Side-chain swaps in an antibody Fv against CutA1

The target was the divalent ion tolerance protein CutA1: MSVVVVFITAPKGKGEEIAGKIIESRLAACANVISGVKSVYWWKGKVERDEEDLIVLKTVEERLDELIEFVKRVHPYEVPEVIAVKVVKGLQEYLVWVENEVREA

The starting Fv, with heavy (H:) and light (L:) chains each numbered sequentially, was: VH: QVQLQESGPGLVKPSQTLSLSCTVSGGSISSIYYSWSWIRQYPGKGLEWIGYINFNGKTNYNPSLKSRITISQHTSENQFSLKLNSVTVADTAVYYCAREDLKHFRRLAFDIWGQGTMVTVSS VL: QSVLTQPPSASGSPGQSVTISCTGTSSDPSFFIDFSWYQHHPGKAPKLIISENSKRPSGVPDRFSGSKSGNTASLTVSGLQAEDEAEYYCSSLDAGKRSVFGGGTKLTVL

Predicted starting complex, target first:
Amino acid sequence: MSVVVVFITAPKGKGEEIAGKIIESRLAACANVISGVKSVYWWKGKVERDEEDLIVLKTVEERLDELIEFVKRVHPYEVPEVIAVKVVKGLQEYLVWVENEVREA
Amino acid sequence: QVQLQESGPGLVKPSQTLSLSCTVSGGSISSIYYSWSWIRQYPGKGLEWIGYINFNGKTNYNPSLKSRITISQHTSENQFSLKLNSVTVADTAVYYCAREDLKHFRRLAFDIWGQGTMVTVSS
Amino acid sequence: QSVLTQPPSASGSPGQSVTISCTGTSSDPSFFIDFSWYQHHPGKAPKLIISENSKRPSGVPDRFSGSKSGNTASLTVSGLQAEDEAEYYCSSLDAGKRSVFGGGTKLTVL
């Protein structure tokens, strides 16, 4: 299994609720929720600014498709940001723990 | 300048299907920036959201009406439509179509409305 | 279960300020994060006057202002004018991405 880090942006104040649903479904082993995130982006030819929450998940590559579909169902955005990066190296005991917590039965 | 215009019959008999169209001019129904809603106002009462269709054809309906609603996108005509089955006198209302800005894929506000069309359900 | 409650009526004299409230009464008020306000004159299309709690669209006079505290949104119309006589609706999203409208407030200019 290959451990990945997944980034999800959420409406201000919603990050913990969404992260909780993901963890309870065993689609990720760990979630960090960061409030006070400043978002700067292009929208209809203008630079827009908002405040959001950021969810940082640890899971395995094999669960990504299922995770993305789950987030589409529970996330309040019409097109939520759900993007993943591979972990190239980490503390092995931590990586093994991630794999064990999201392993299907 | 984007404009929305409702069209359809002003009189529908009970138990029939109400069919309305909303024509979008000056903009595209397929724009990633917007979703498209139907909203109605009962005589002498407030506004009720019926449902929406997104740029990609995804729909979401008011649960109180969900079993009777179909909202469809007609991209070649730059239109979206409402079908409401099995109407009763309680469905008599002014029906509005409205555009909603998704601002970073969030639903925030109905920034453009049609003028509305009165639909009466009567025998 | 989500309900937005507005007073059914409000009034003020020309030049005064009037504030209209909109309160979420659901058991989950955290879903009422961003409020919008609409002005509706009979026979015309509703008009967006406030989005994202306090932002005015282009072309809306600056005498219209909005704010939010907890699950209560407020629309203030300062320097009240005769043309401000209309119905005013708040709106926000509930947990199911469902748009919810308040019951409306009829503003009378005395």
């Amino acid at each position: 299994m290959s451990v990945v880090v997944v980034f999800i942006t959420a409406p201000k104040g919603k990050g913990e609720e969404i992260a909780g649903k993901i963890i309870e479904s065993r689609l990720a082993a760990c979630a960090n929720v960061i409030s006070g995130v400043k978002s700067v982006y292009w929208w209809k030819g203008k630079v827009e600014r908002d405040e959001e929450d950021l969810i940082v998940l640890k899971t395995v590559e094999e669960r990504l498709d299922e995770l993305i579909e789950f987030v589409k169902r529970v996330h309040p955005y019409e097109v939520p940001e759900v993007i993943a990066v591979k972990v190239v190296k980490g503390l092995q005991e931590y990586l093994v723990w991630v794999e064990n917590e999201v392993r299907e039965a | 300048q984007v404009q929305l215009q409702e069209s359809g019959p002003g009189l529908v008999k009970p138990s029939q299907t109400l069919s309305l169209s909303c024509t979008v001019s000056g903009g595209s129904i397929s724009s990633i920036y917007y979703s498209w809603s139907w909203i109605r106002q009962y005589p002498g009462k407030g506004l009720e959201w019926i449902g929406y269709i997104n740029f990609n054809g995804k729909t979401n309906y008011n649960p109180s009406l969900k079993s009777r609603i179909t909202i469809s996108q007609h991209t070649s005509e730059n239109q979206f439509s409402l079908k409401l089955n099995s109407v009763t006198v309680a469905d008599t209302a002014v029906y509005y179509c409205a555009r909603e800005d998704l601002k970073h894929f969030r639903r925030l506000a109905f920034d453009i409305w049609g003028q509305g069309t009165m639909v009466t359900v009567s025998s | 279960q989500s309900v937005l409650t507005q007073p059914p009526s409000a009034s003020g004299s020309p030049g005064q300020s009037v504030t209209i409230s909109c309160t979420g009464t659901s058991s989950d008020p955290s879903f009422f994060i961003d409020f919008s306000w609409y002005q509706h004159h009979p026979g015309k299309a509703p008009k967006l006057i406030i989005s994202e709690n306090s932002k005015r669209p282009s072309g809306v006079p600056d005498r219209f202002s909005g704010s939010k505290s907890g699950n209560t949104a407020s629309l203030t119309v300062s320097g009240l004018q005769a043309e401000d006589e209309a119905e005013y609706y708040c709106s926000s999203l509930d947990a199911g991405k469902r748009s919810v409208f308040g019951g409306g407030t009829k503003l009378t200019v005395l």

All structures and binding effects described here were computed, and however reasonable they look, none was measured.

The first design swapped H:Tyr34 to Arg and H:Phe105 to Val, and was predicted to weaken binding severely. In the starting Fv, H:Tyr34 in CDR-H1 had hydrogen-bonded to and leaned on the target's Lys44 (target residues carry no prefix). H:Phe105 in CDR-H3 had rested against Trp43 and Val79, its backbone bonded to that of Glu78. The variant gave no reliable structure, so I could only suspect a positive charge beside Lys44, the loss of a large ring, or both. The starting Fv remained the template, the design on which further swaps were made.

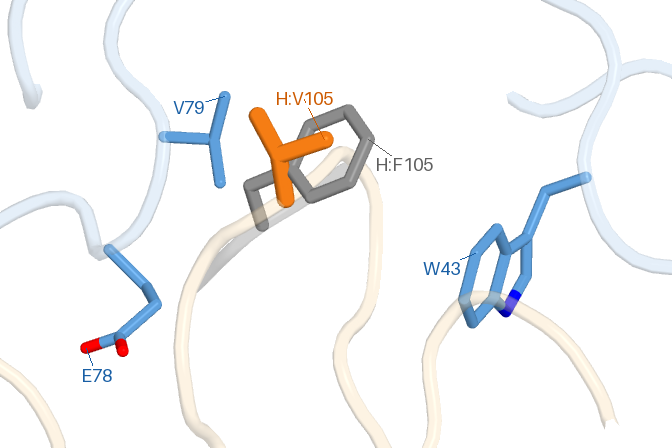
H:Phe105 to Val near Trp43, Glu78 and Val79, with the old side chain gray, the new one orange and target residues blue. These views use one predicted model apiece and draw its polar contacts as dashes; the discussion ignores those that don't recur across predictions.

Swapping H:Arg106 to Tyr together with L:Lys97 to Arg left predicted binding essentially unchanged. The tyrosine gave up a salt bridge to Asp50 but stayed on Tyr77 and reached Pro76. In CDR-L3, the arginine preserved the lysine's contact with Pro76 and its hydrogen bonds to the backbone of His75 and Tyr77, adding a salt bridge to Glu78. An unfavorable approach of L:Glu52 to Asp50 also disappeared. These changes may have canceled, or mattered little; neither swap was kept.

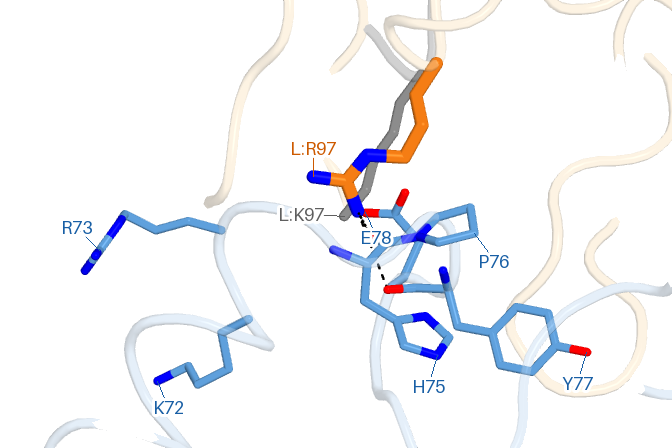
L:Lys97 to Arg beside His75, Pro76, Tyr77 and Glu78.

With H:Tyr33 to Phe and H:Tyr34 to Lys, the design underperformed in silico. H:Tyr33 had lain against Trp43 and Lys44, whereas phenylalanine found no stable contact. The new lysine replaced a hydrogen bond to Lys44 with a nearby like charge. Although CDR-H3 picked up some contacts, H:Phe105 slipped off Trp43. Repulsion seemed a reasonable explanation, but the missing hydroxyl at H:33 could also have contributed.

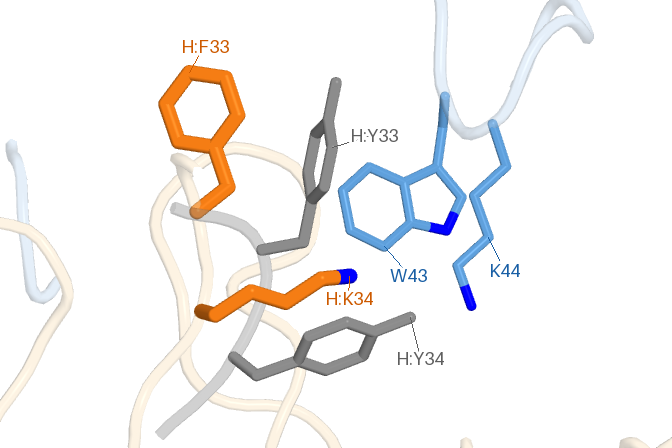
H:Tyr33 to Phe and H:Tyr34 to Lys next to Trp43 and Lys44.

A design pairing H:Leu102 to Ile with H:Phe105 to Tyr was about as likely to bind as the template, by the model. The leucine had only grazed Trp43 and Glu78; with isoleucine, the backbone there hydrogen-bonded to Trp43. Tyrosine reproduced the phenylalanine's contacts, as a similar ring might be expected to do. The template stayed as it was.

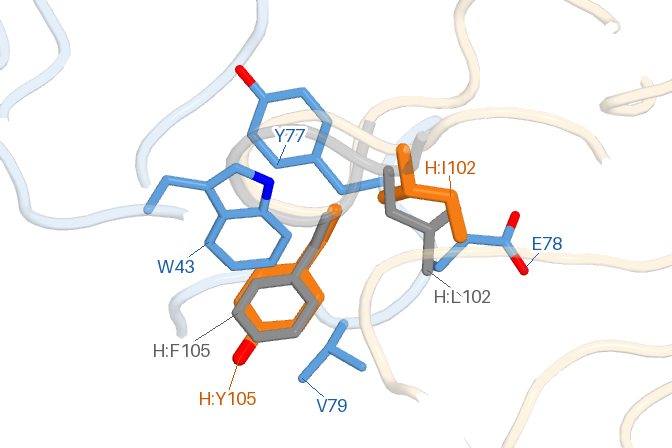
H:Leu102 to Ile and H:Phe105 to Tyr among Trp43, Glu78 and Val79.

When H:Tyr52 to Trp accompanied H:Phe105 to Tyr, the result was inferior by the score. Tryptophan still touched Glu78 but lacked the tyrosine's hydrogen bond to it. Its CDR-H2 neighbors suffered too, H:Asn54 losing its own bond to Glu78 and H:Phe55 leaving Val79. H:Tyr105 gained a backbone bond to Val79 but this time missed Trp43. Since it had been tolerated before, the bulky indole, which has no hydroxyl to offer the carboxylate, was the likelier cause.

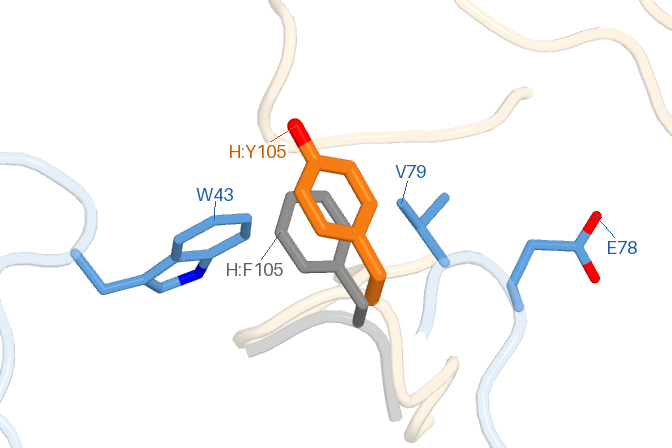
H:Phe105 to Tyr with Trp43, Glu78 and Val79.

Changing H:Tyr33 to Ile and H:His104 to Val was predicted to weaken binding. Two flat rings, one against Trp43 and Lys44 and the other against Tyr41, became short branched side chains. These probably suited such an aromatic surface less well, but the modeled complex was too uncertain to show what either did.

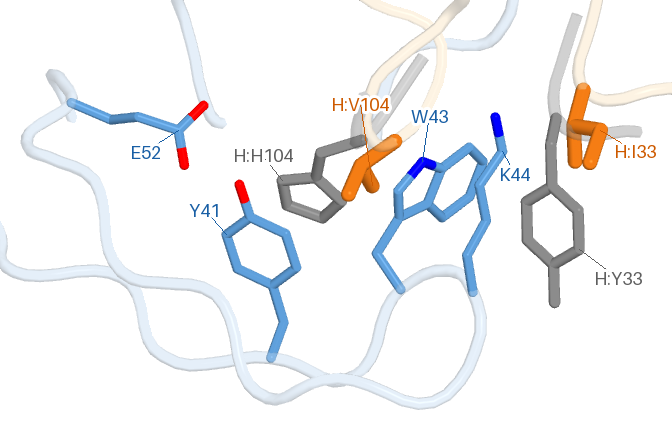
H:Tyr33 to Ile and H:His104 to Val near Tyr41, Trp43 and Lys44.

The combination of H:Phe105 to Gln and L:Lys97 to Arg was less likely to bind, by the model. Glutamine held on to Val79 and the backbone bond with Glu78, but no longer covered Trp43. The arginine again formed a salt bridge with Glu78, and one of its backbone partners shifted from Tyr77 to Lys72. Having appeared in a neutral design, it was less suspect than the loss of the ring.

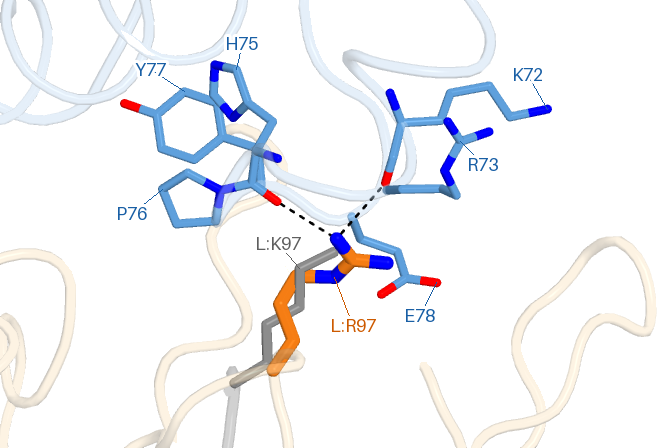
L:Lys97 to Arg alongside Lys72, His75, Pro76 and Glu78.

On its own, H:Arg106 to Asp made no appreciable difference in silico. The salt bridge to Asp50 vanished, while the contact with Tyr77 survived. That even a charge reversal was tolerated suggested the bridge was worth little, as is common for ion pairs that compete with water. The template retained its arginine.

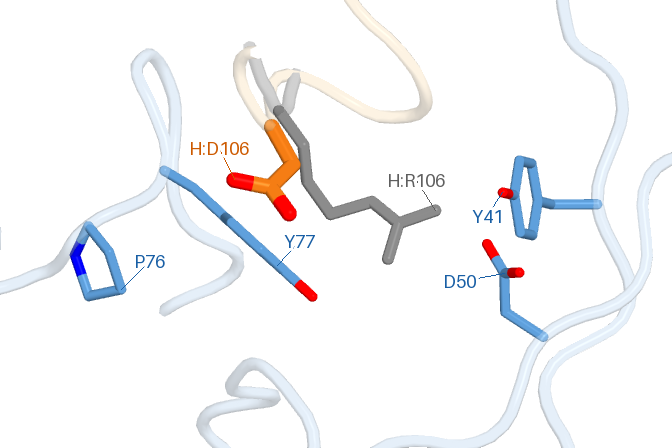
H:Arg106 to Asp near Asp50 and Tyr77.

Swapping H:Lys103 to Val and H:Arg106 to Ile gave a design that underperformed in silico. Valine still touched Trp43, but lost both the lysine's packing and its salt bridge with Glu48. Isoleucine stayed on Tyr77 without the Asp50 bridge, much as aspartate had. The loss at H:103 therefore looked more important, although removing both positive charges from this acidic patch may have been what counted.

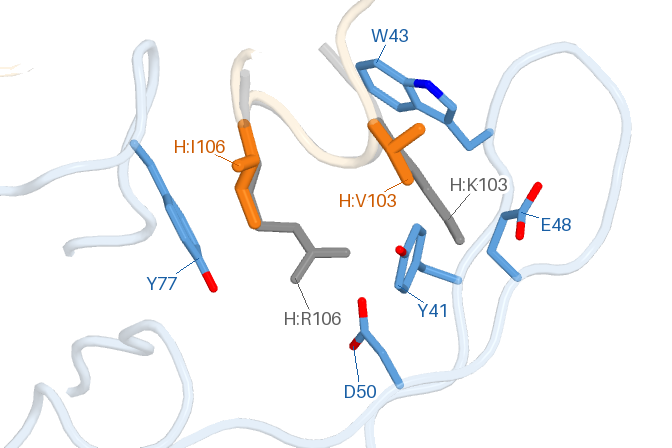
H:Lys103 to Val and H:Arg106 to Ile facing Trp43, Glu48, Asp50 and Tyr77.

The single swap H:Phe105 to Asn was predicted to weaken binding. Asparagine kept the backbone bond to Glu78 and the contact with Val79, and even added a hydrogen bond to the Val79 backbone. Like glutamine, however, it left Trp43. This isolated the position, and implied that an extra polar bond could not replace a ring spanning two nonpolar side chains.

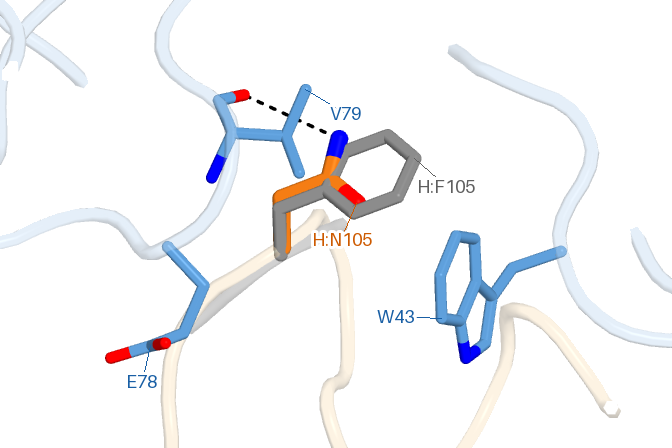
H:Phe105 to Asn between Trp43, Glu78 and Val79.

With L:Leu93 to Ile, the design outperformed the template in silico and replaced it. Neither side chain at this CDR-L3 position made a lasting contact with the target. Elsewhere, H:His104 gained packing against Trp43, and L:Lys97 a hydrogen bond to the Lys72 backbone. The branched residue may have adjusted the neighboring loops, but no direct contact explained the gain.

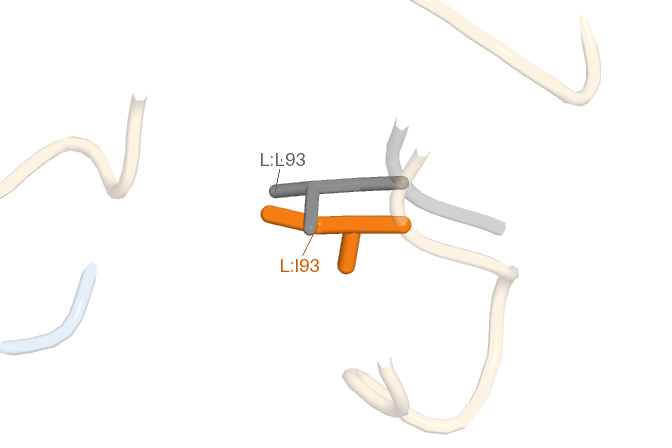
L:Leu93 to Ile, with no target residue near enough to draw.

On that template, H:Asp101 to Glu plus H:His104 to Arg was predicted to strengthen binding. Glutamate simply maintained the salt bridge to Lys44. Arginine kept the histidine's packing on Tyr41 and Trp43 and reached further, making a hydrogen bond to Thr9 and a salt bridge to the target's Glu52. Its long chain and flat, charged tip suited aromatic rings with an acid beyond them. H:Ile32 also settled on Trp43, while H:Tyr34 lost its packing on Lys44. The new contacts pointed to the arginine, though the swaps were not separated, and both entered the template.

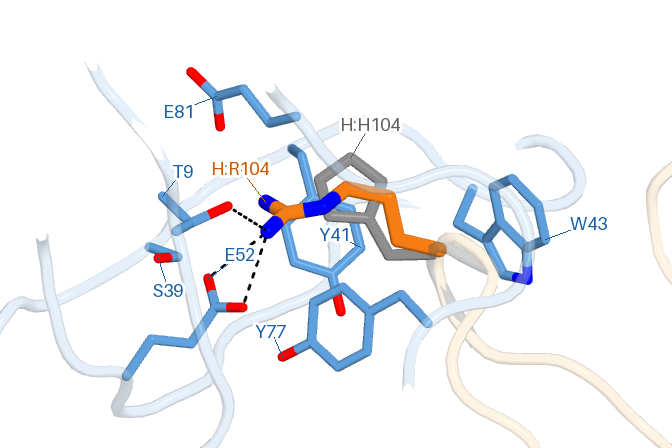
H:His104 to Arg with Thr9, Tyr41, Trp43 and the target's Glu52.

Taking H:Glu101 to Asn produced a design that was level with the template by the score. The salt bridge to Lys44 became a neutral hydrogen bond, H:Tyr34 leaned on Lys44 again, and L:Lys97 lost its bond to Tyr77. A polar partner apparently sufficed here, with or without charge. The glutamate stayed.

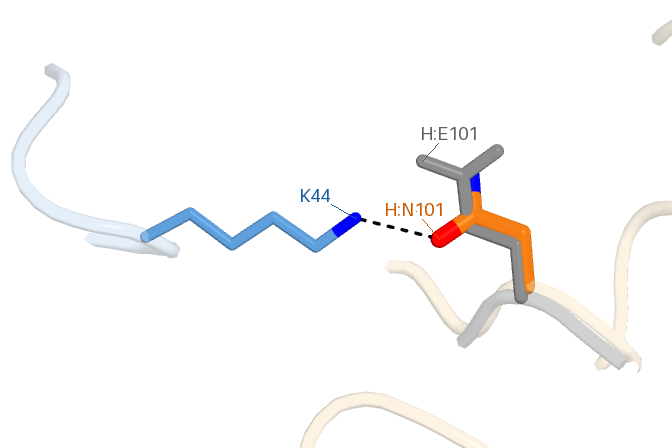
H:Glu101 to Asn beside Lys44.

The swap of H:Ser35 to Leu made the Fv more likely to bind, by the model. Serine had made no persistent contact, whereas leucine extended from CDR-H1 to lie against Glu78. H:Asn54 and H:Arg107 stopped packing on that residue, and L:Lys97 lost its bond to the Tyr77 backbone. Leucine presumably filled space beside the glutamate's aliphatic stem well enough to outweigh those losses, and it joined the template.

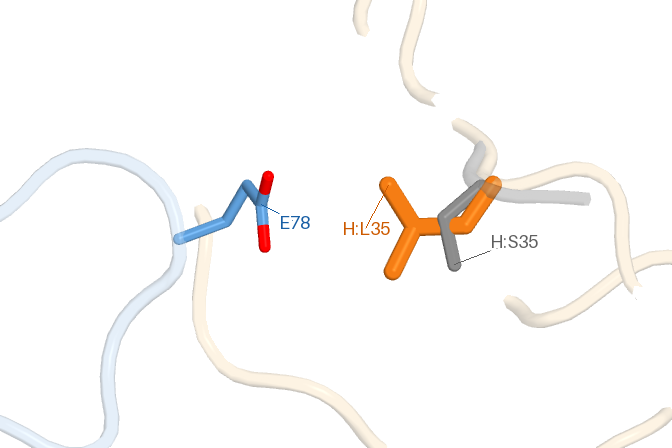
H:Ser35 to Leu next to Glu78.

A design with H:Leu102 to Ile and L:Asp28 to Glu was far inferior by the score. Isoleucine preserved the backbone bond to Trp43 and added packing there. In CDR-L1, glutamate gained a salt bridge to Lys21 while remaining, like aspartate, close to the negative Glu17. H:Ile32 left Trp43, and H:Asn54 lost its hydrogen bond to Glu78. The contacts did not account for so large a drop, and the isoleucine's earlier tolerance, in a different background, could not clear it.

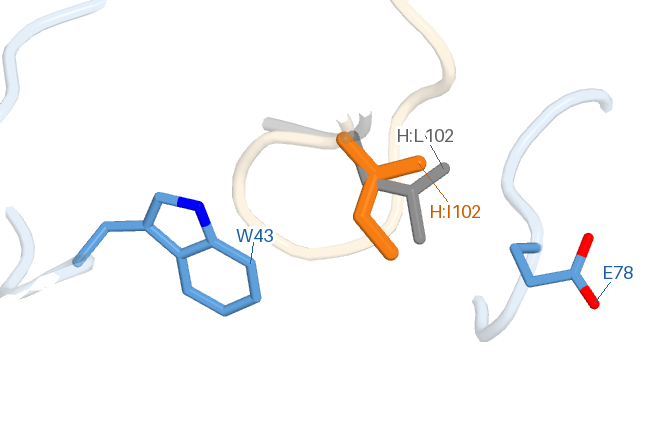
H:Leu102 to Ile near Trp43 and Glu78.

Together, L:Ser30 to Ala and L:Ile33 to Val were predicted to strengthen binding. Serine had only brushed Lys14 and Glu17, but alanine sat against Glu17 and Ile18. Valine touched Pro11 and Pro76 as well as the isoleucine's sole partner, Lys14. The backbones of L:Pro29 and L:Phe31 now hydrogen-bonded to Lys14, and L:Pro29 met Glu17. The smaller side chains seemed to let CDR-L1 settle closer to the target's helix. Both were carried into the template, their separate contributions unknown.

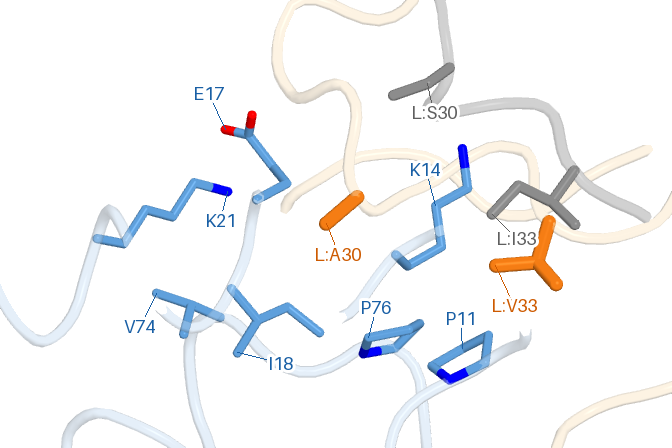
L:Ser30 to Ala and L:Ile33 to Val against Pro11, Lys14, Glu17, Ile18 and Pro76.

Changing H:Tyr34 to Pro gave a design that underperformed the template in silico. Proline lost the hydrogen bond to Lys44 and made no lasting contact of its own. The H:Glu101 salt bridge also broke, H:Arg99 came unfavorably close to Lys44, and H:Ile32 and H:Asn54 lost their holds on Trp43 and Glu78. A new salt bridge from H:Lys58 to Glu78 did not compensate. Such widespread changes suggested that proline had also distorted the loop, and the tyrosine was retained.

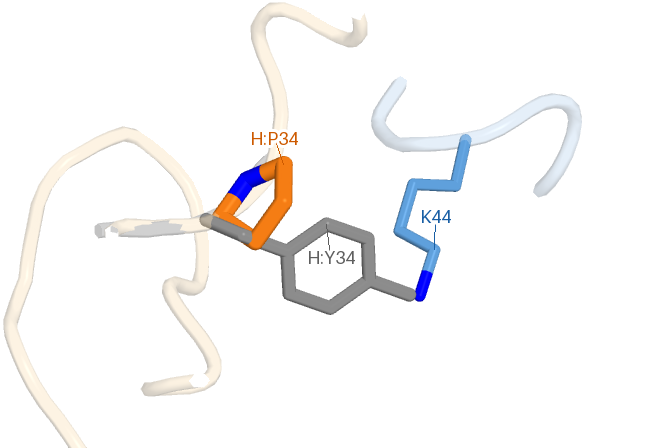
H:Tyr34 to Pro beside Lys44.

The best design overall carried H:Ser35 to Leu, H:Asp101 to Glu, H:His104 to Arg, L:Ser30 to Ala, L:Ile33 to Val and L:Leu93 to Ile. It far outperformed the starting Fv in silico, and its interface was modeled with confidence. Its sequence was: VH: QVQLQESGPGLVKPSQTLSLSCTVSGGSISSIYYLWSWIRQYPGKGLEWIGYINFNGKTNYNPSLKSRITISQHTSENQFSLKLNSVTVADTAVYYCAREELKRFRRLAFDIWGQGTMVTVSS VL: QSVLTQPPSASGSPGQSVTISCTGTSSDPAFFVDFSWYQHHPGKAPKLIISENSKRPSGVPDRFSGSKSGNTASLTVSGLQAEDEAEYYCSSIDAGKRSVFGGGTKLTVL

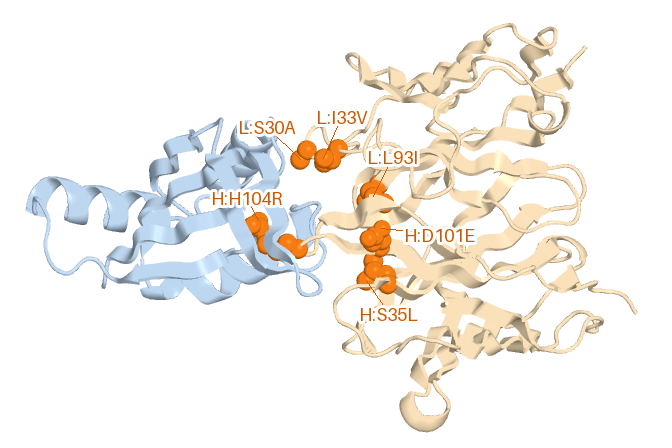
The whole final complex, with the target pale blue, the Fv pale orange and side chains that differ from the start as orange spheres.

Taken together, the predictions favored a heavy chain that covered Trp43 and Val79 with an aromatic ring at H:105, and met Lys44 with tyrosines at H:33 and H:34 and an acid or amide at H:101. Around Glu78, they favored hydrogen-bond donors at H:52 and H:54 and leucine at H:35. The strand surface carrying Tyr41, Glu48, Asp50 and Glu52 appeared to suit long basic side chains at H:103 and H:104, while H:106 was permissive. In the light chain, the preference was for small nonpolar residues at L:30 and L:33, isoleucine at L:93, and a basic donor at L:97 for the backbone around His75.

The predictions disfavored polar amides at H:105 and proline at H:34. On the weaker evidence of paired swaps, they also argued against positive charge beside Lys44, tryptophan at H:52, short branched residues at H:33, H:103 and H:104, and combining isoleucine at H:102 with glutamate at L:28. An added salt bridge was no guarantee of better predicted binding, and the favored designs generally brought closer packing as well.